Interviewer: The target is a SAV_6107 family HEPN domain-containing protein from Terrabacter: MTAAHLRRPPISVAVLDLLERARTTLESACRTTEASERYRDAHLGALRAAAALVAARTAPTPRARPRSVWQVLPGVAPELGEWADFFAACSAHRSVIDRGGHISARESDDLLRQAEMFLEIVQDLLGIPLTAPLPQSITPVSRSRATGT

The starting design is a 92-residue minibinder: SKREELRKILKKIIKDFKKESKKSNDVPKASKEEYREYLLAVLASNGIYSSEKSEAFVDTLVLYLYNIGDLEEDEEEDEENIDYLVDEYFSQ

Computed backbone of the complex, before any changes:
């Protein structure tokens, strides 16, 4: 199959900036020691990565109704449907955190790892080379508390 | 023009948001944060993006939408508010 089957449209400055927003958010999550803030920032980082992909793949025609990024993502990237379901389900845990509830270090670390994997997948789908690793991808900090016991 | 493009997008967004708000029992609502990121993506996909202004603009737009969500459509008032939002985005 030729490159025409797997189109790689030019990446706009807007999409690159949206990806940088996602990257910066995940870097913050890696440095945050409080579990609920880490979970919130990890989920937000994933959301911002998905928004960048939606921006890159959405036609310039406005949508007919308001929707969550997670509802739109499978339409522009069907291969990410299970990822969209996963992060949409994390919203219930966000509600617990927003009400001041507790979330474990293991849950926050697990979400951070999933969000980092998701960002890499989005960057790959957009054809953005992974030439500059995330600081924590060189130093594996997110798995160190997976035992959270 | 970019101003007319933004006006058309805002008009559509406001109309769709009011319609969706009246159907709240039948349609799952996005969280404010998830909808904010969607609006940012929609504007960016339409070429309406500024690293300096777009996040603040979308924050303003979300607040505006949530303040009018249950109100009946008032086409003249909506047009005035759209004009204000467009002017705010393009002001320097």
């Amino acid at each position: 199959m030729t490159a025409a089957h797997l189109r790689r449209p030019p990446i706009s400055v807007a999409v690159l900036d949206l990806l940088e927003r996602a990257r910066t958010t995940l870097e913050s999550a890696c440095r945050t020691t409080e579990a609920s803030e880490r979970y919130r920032d990890a989920h937000l980082g994933a959301l911002r990565a998905a928004a960048a992909l939606v921006a890159a793949r959405t036609a310039p025609t406005p949508r007919a109704r308001p929707r969550s990024v997670w509802q739109v993502l499978p339409g522009v990237a069907p291969e990410l449907g299970e990822w969209a379901d996963f992060f949409a389900a994390c919203s219930a845990h966000r509600s617990v955190i927003d009400r001041g509830g507790h979330i474990s270090a293991r849950e926050s670390d697990d979400l951070l790892r999933q969000a980092e994997m998701f960002l890499e997948i989005v960057q790959d789908l957009l054809g953005i080379p992974l030439t500059a690793p995330l600081p924590q991808s060189i130093t594996p900090v997110s798995r160190s508390r997976a035992t959270g016991t | 023009s970019k101003r007319e493009e933004l006006r058309k997008i805002l008009k559509k967004i406001i109309k769709d948001f009011k319609k969706e708000s009246k159907k709240s029992n039948d349609v799952p609502k996005a969280s404010k944060e998830e909808y904010r990121e969607y609006l940012l993506a929609v504007l960016a996909s339409n070429g309406i993006y500024s690293s300096e202004k777009s996040e603040a603009f979308v924050d303003t737009l979300v607040l505006y939408l949530y303040n009018i969500g249950d109100l009946e459509e008032d086409e003249e008032e909506d047009e005035e508010n759209i004009d204000y939002l467009v002017d705010e985005y393009f002001s320097q």

How does it sit?

Designer: Its second helix lies against the target's helices, near target Leu47, Arg48 and Ala55. Its first helix meets the target loop around Pro62 and Pro66. All structures and binding effects here are computed estimates that experiments would have to confirm.

Interviewer: What does P28I do in the binder?

Designer: Pro28 sits in a loop with no lasting target contact. Predicted affinity increases, so this becomes the working design. Ile28 makes no lasting contact either, but binder Asp16 gains a salt bridge to target Arg63, and binder Glu34 a backbone hydrogen bond to target Val69. The effect may be indirect, through loop shape.

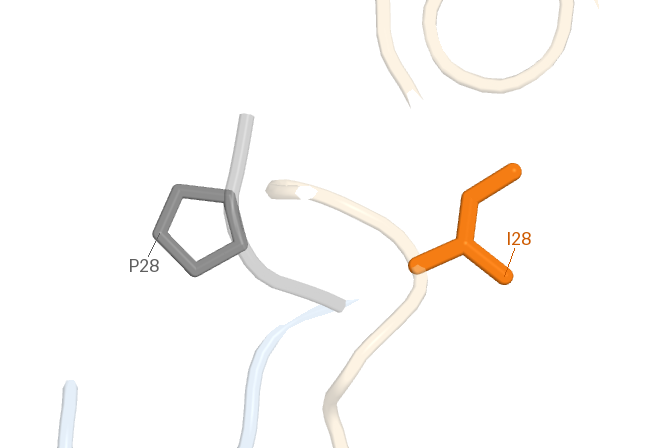
P28I, with the old side chain gray and the new orange; target residues, elsewhere blue, are too distant to draw. Dashes in these pictures mark polar contacts in a single prediction; the text goes by what most predictions agree on, which may be fewer bonds.

Interviewer: And V42E, in the second helix?

Designer: Val42 rests against target Ala64. Predicted binding is greatly reduced. Glutamate only grazes target Thr58, and a charge probably suits this nonpolar spot poorly.

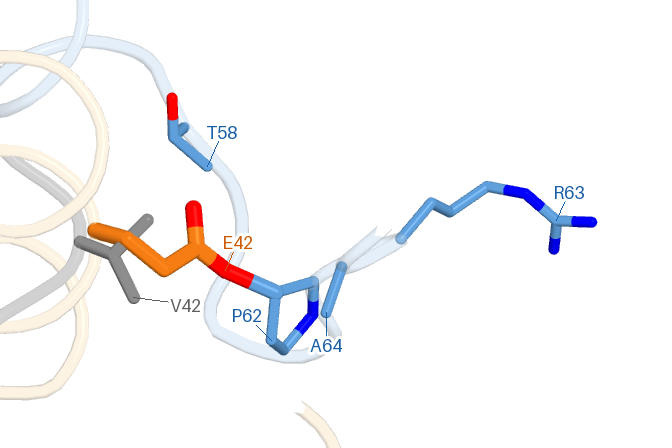
V42E beside target Thr58, Pro62, Arg63 and Ala64.

Interviewer: Nearby Ala44 lightly brushes target Ala14, Leu18 and Ala55. What about A44R?

Designer: It is predicted to be strongly deleterious, and no reliable binding pose emerges. Arginine likely needs more room than these helices leave.

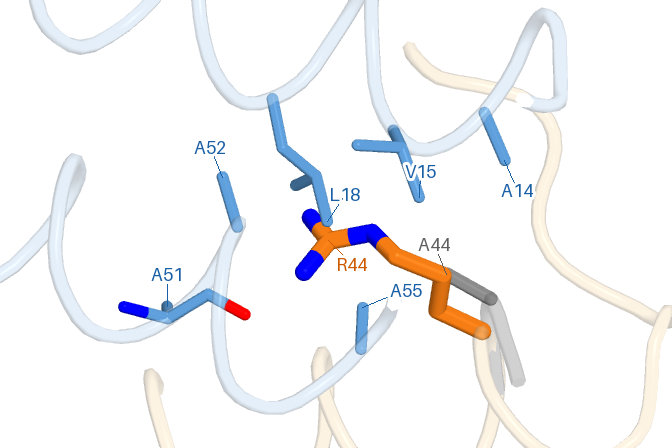
A44R overlaid on the earlier pose, near target Ala14, Leu18 and Ala55.

Interviewer: How does F17L fare in the first helix?

Designer: Phe17 leans on target Pro66. Predicted affinity decreases sharply. Leucine keeps no stable contact, suggesting that the proline needs the aromatic ring's reach and flat face.

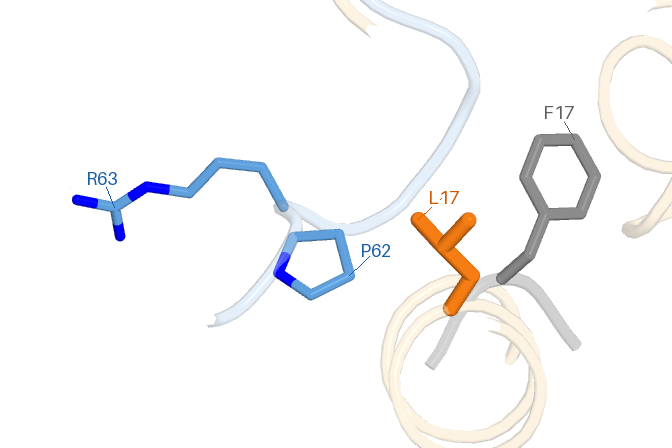
F17L with target Pro62 and Arg63.

Interviewer: Y35F removes a hydroxyl from the second helix. What follows?

Designer: Tyr35 hydrogen-bonds to the backbone of target Ala64 and lies against Arg65 and Pro66. Predicted binding is reduced. Phenylalanine retains only the Pro66 contact, and the missing hydrogen bond is the likely cost.

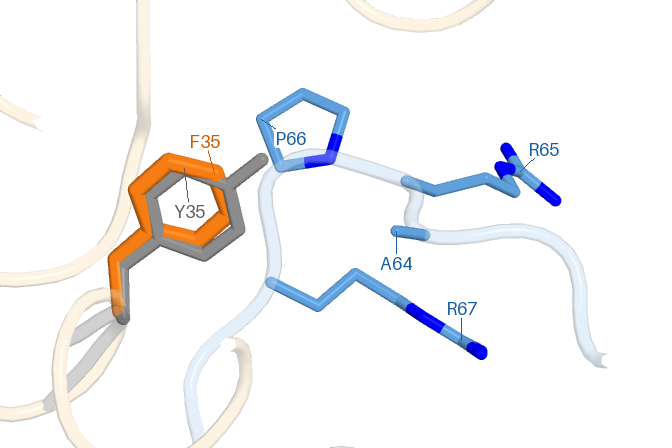
Y35F beside target Ala64, Arg65 and Pro66.

Interviewer: What if E20F, E34D and V42Y come together?

Designer: First-helix Glu20 touches target Pro66, and Val42 target Ala64. Second-helix Glu34 meets target Leu47 and Trp70 and hydrogen-bonds to Ser68, Val69 and Ser91. The combination is predicted to be very harmful. It has no dependable pose, so contacts cannot assign the blame.

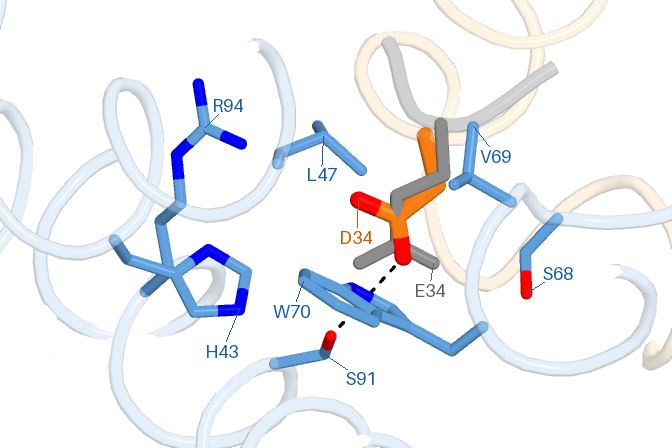
E34D among target Leu47, Ser68, Trp70 and Ser91.

Interviewer: And Y38L with S45A and S51K?

Designer: In the second helix, Tyr38 contacts target Val54, Ala64, Arg67, Val69 and Val72, while Ser45 meets target Ala55 and Thr58. Loop residue Ser51 skims target Asp17. Predicted binding is improved, and all three edits join P28I in the working design.

Leu38 keeps target Arg67 and Val72, Ala45 keeps both neighbors, and Lys51 settles against target Asp17. Binder Glu20 also gains a salt bridge to target Arg67. Alanine may favor the helix and lysine may complement the acid, but no edit can be credited alone.

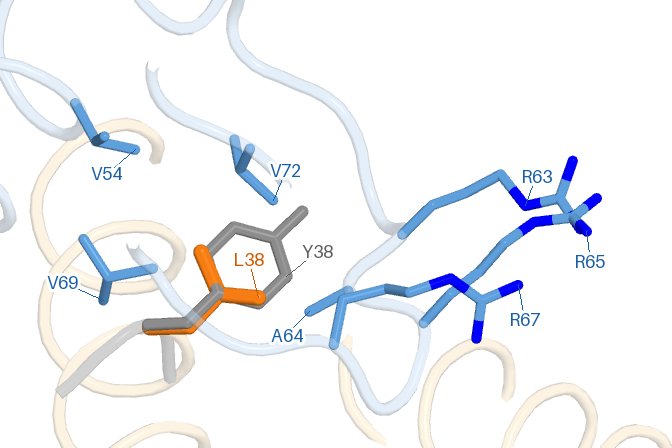
Y38L with target Val54, Arg67, Val69 and Val72.

Interviewer: What comes of L38M, L39D and L40K?

Designer: Along the second helix, Leu38 touches target Arg67 and Val72, Leu39 grazes target Ala64, and Leu40 meets target Leu18. Predicted affinity decreases steeply, with no trustworthy pose. Trading two leucines for charges may disrupt the interface or the binder's own fold.

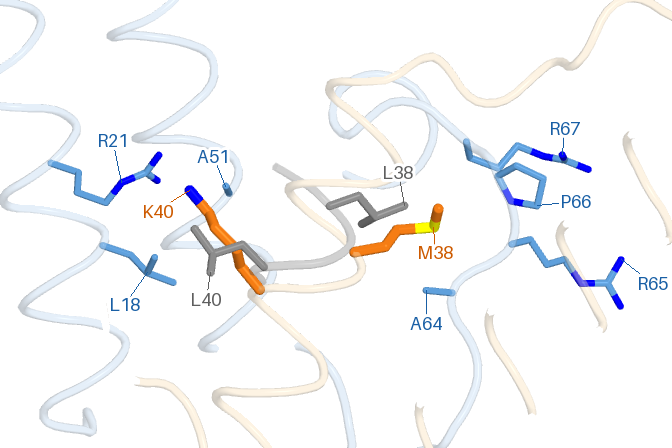
L38M and L40K overlaid on the earlier pose, near target Leu18, Arg21 and Arg67.

Interviewer: Ile28 now touches target Pro66 from its loop. What does I28V change?

Designer: Predicted binding is essentially unchanged. Valine also reaches Pro66, so the extra carbon seems dispensable. The working design keeps isoleucine.

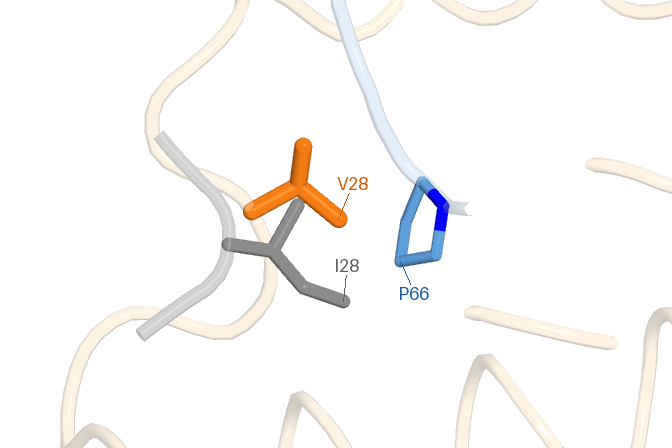
I28V beside target Pro66.

Interviewer: What about E34D alone?

Designer: Glu34 lies against target Leu47 and Trp70 and hydrogen-bonds to Ser68 and Ser91. Shortening it is predicted to be highly deleterious. Aspartate keeps the Ser91 bond but loses the Ser68 bond and the Trp70 contact. With the charge preserved, reach appears to be what is missing.

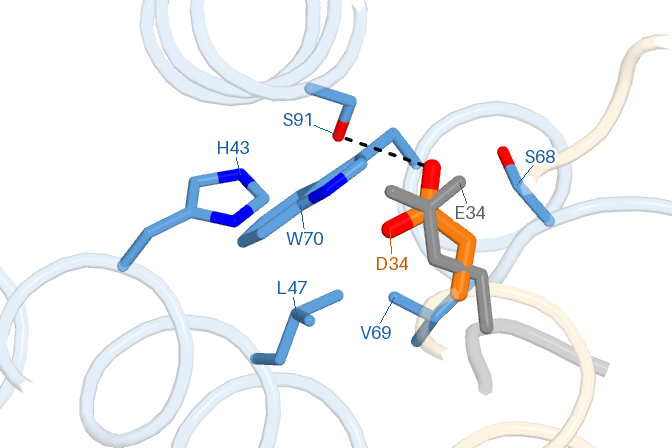
E34D with target Leu47, Ser68, Trp70 and Ser91.

Interviewer: How does Y35F behave in this working design?

Designer: Tyr35 still bonds to the backbone of target Ala64. Predicted affinity decreases again. This time the ring keeps both target Arg65 and Pro66, which points more clearly to the hydroxyl.

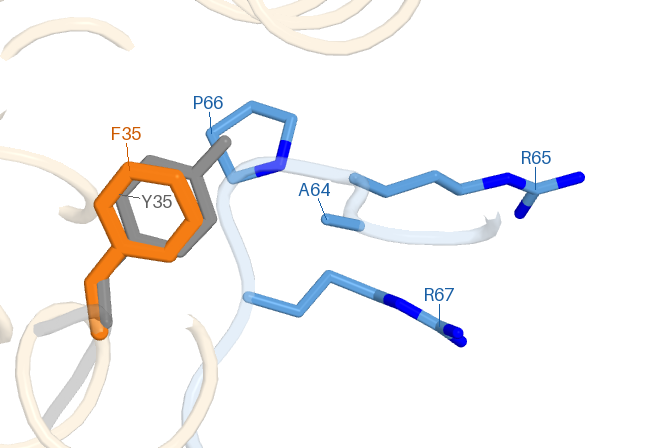
Y35F near target Ala64, Arg65, Pro66 and Arg67.

Interviewer: E34K reverses the charge facing target Ser68 and Ser91. What happens?

Designer: Predicted binding is severely reduced, and the variant cannot be placed reliably. Lysine cannot accept hydrogen bonds as glutamate does, a plausible cause.

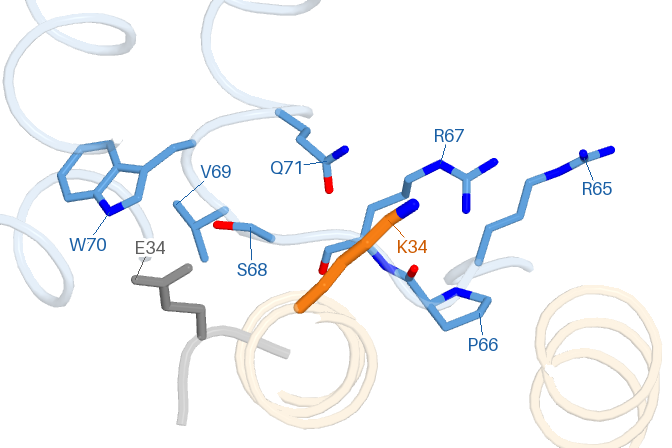
E34K overlaid on the earlier pose, near target Arg67, Ser68 and Trp70.

Interviewer: And Y49S, in the loop after the second helix?

Designer: Tyr49 covers target Ala14 and Asp17. The edit is predicted to be very harmful. Serine forms a hydrogen bond to Asp17, but that apparently cannot replace the ring's broad packing.

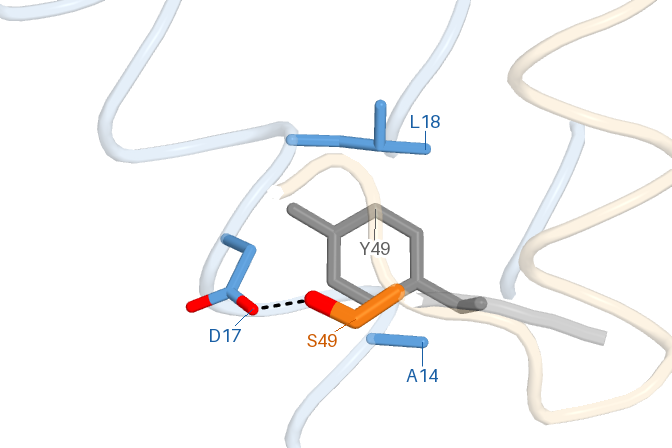
Y49S beside target Ala14, Asp17 and Leu18.

Interviewer: How about I9L, L38Q and N46Q?

Designer: First-helix Ile9 touches target Pro62, and Leu38 target Arg67 and Val72. Second-helix Asn46 meets target Pro60 and bonds to the Thr61 backbone. Predicted affinity decreases greatly, leaving the pose uncertain. Polarity at binder position 38 or extra length at 46 could contribute.

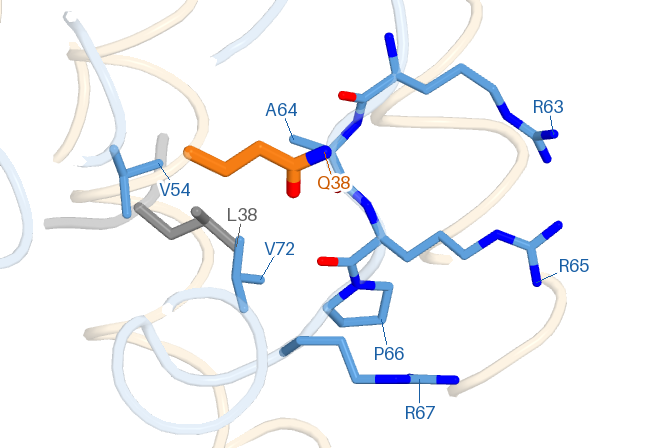
L38Q overlaid on the earlier pose, near target Val54, Arg67 and Val72.

Interviewer: What do A41S, N46K and Y49S do together?

Designer: Second-helix Ala41 nestles among target Ala51, Val54 and Ala55. Asn46 holds target Pro60 and Thr61, and Tyr49 target Ala14 and Asp17. This variant is predicted to be strongly deleterious and lacks a credible pose. Y49S is already costly alone, so the others' effects remain unclear.

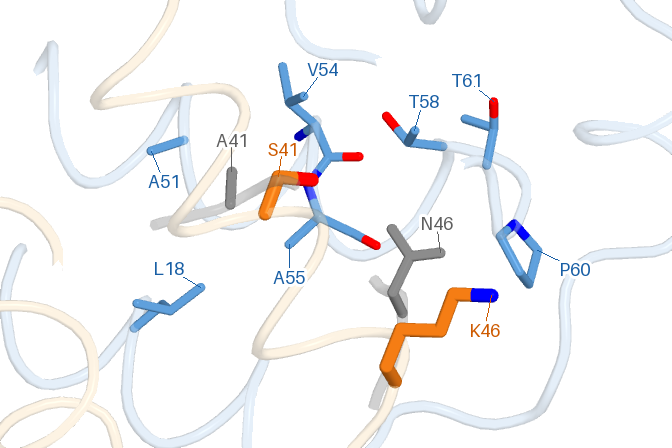
A41S and N46K overlaid on the earlier pose, near target Ala51, Val54, Pro60 and Thr61.

Interviewer: And Y35F combined with E37R and V42M?

Designer: Tyr35 and Val42 both contact target Ala64, while second-helix Glu37 forms salt bridges with target Arg21 and Arg48. Predicted binding is drastically reduced, without a reliable pose. Repulsion between arginines is plausible, though that edit is not isolated.

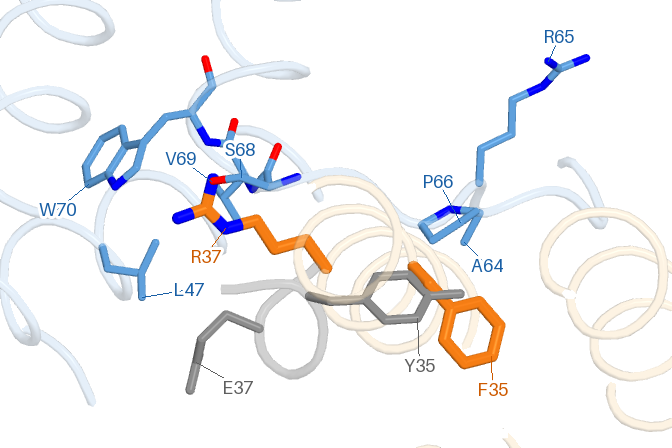
E37R and Y35F overlaid on the earlier pose, near target Leu47, Ala64 and Pro66.

Interviewer: Leu40 lies against target Leu18. What does L40A do?

Designer: It is predicted to be harmful. Alanine only brushes target Leu18 and Arg21. Binder Ala44 and Tyr49 pick up contact with Leu18, seemingly too little to replace the lost hydrophobic bulk.

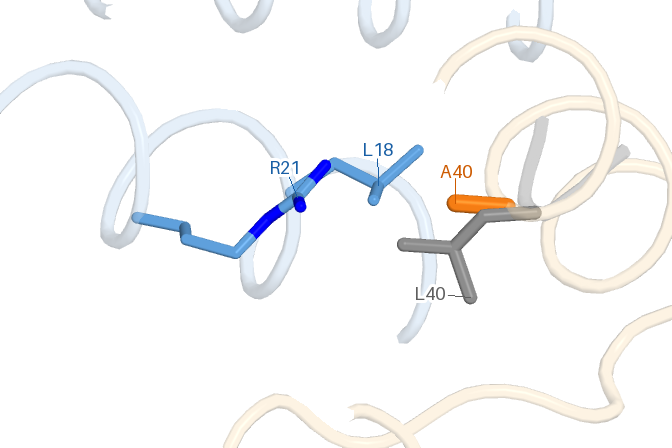
L40A beside target Leu18 and Arg21.

Interviewer: And L38D, at the contact with target Arg67 and Val72?

Designer: Predicted affinity decreases sharply, and no convincing pose appears. Despite the nearby arginine, burying a short acid beside valine is probably costly.

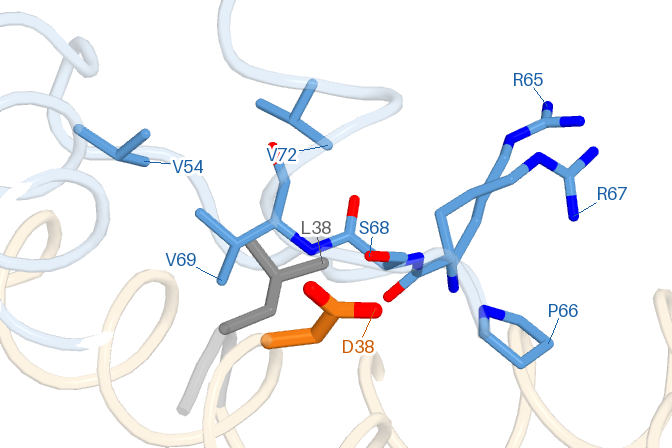
L38D overlaid on the earlier pose, near target Val54, Arg67 and Val72.

Interviewer: Which design comes out best overall?

Designer: The one carrying P28I, Y38L, S45A and S51K, whose predicted binding is greatly improved over the start: SKREELRKILKKIIKDFKKESKKSNDVIKASKEEYRELLLAVLAANGIYSKEKSEAFVDTLVLYLYNIGDLEEDEEEDEENIDYLVDEYFSQ

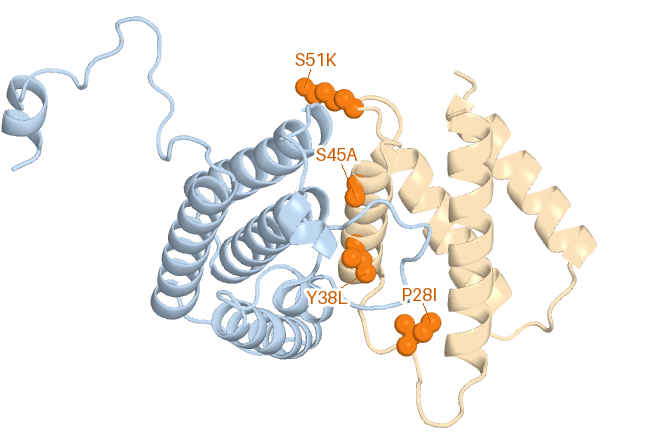
The final complex, with the target pale blue, the binder pale orange and the changed side chains as orange spheres.

Interviewer: What does this target want from a binder?

Designer: The predictions favor a helix combining well-placed acids with nonpolar packing. Binder Glu34 needs its full reach toward target Ser68 and Ser91, while binder Glu37 pairs with target Arg21 and Arg48. They favor hydrophobic side chains at binder positions 38, 40 and 42, and a small one at 44. Alanine also fits at 41 and 45, though neither position is edited alone.

Around that core they favor aromatics: Phe17 against target Pro66, Tyr35 with its hydroxyl on the target's Ala64 backbone, and Tyr49 over target Ala14 and Asp17. They argue against trimming those aromatics or Leu40, shortening Glu34 or reversing its charge, and placing acids at binder positions 38 or 42 or arginine at 44.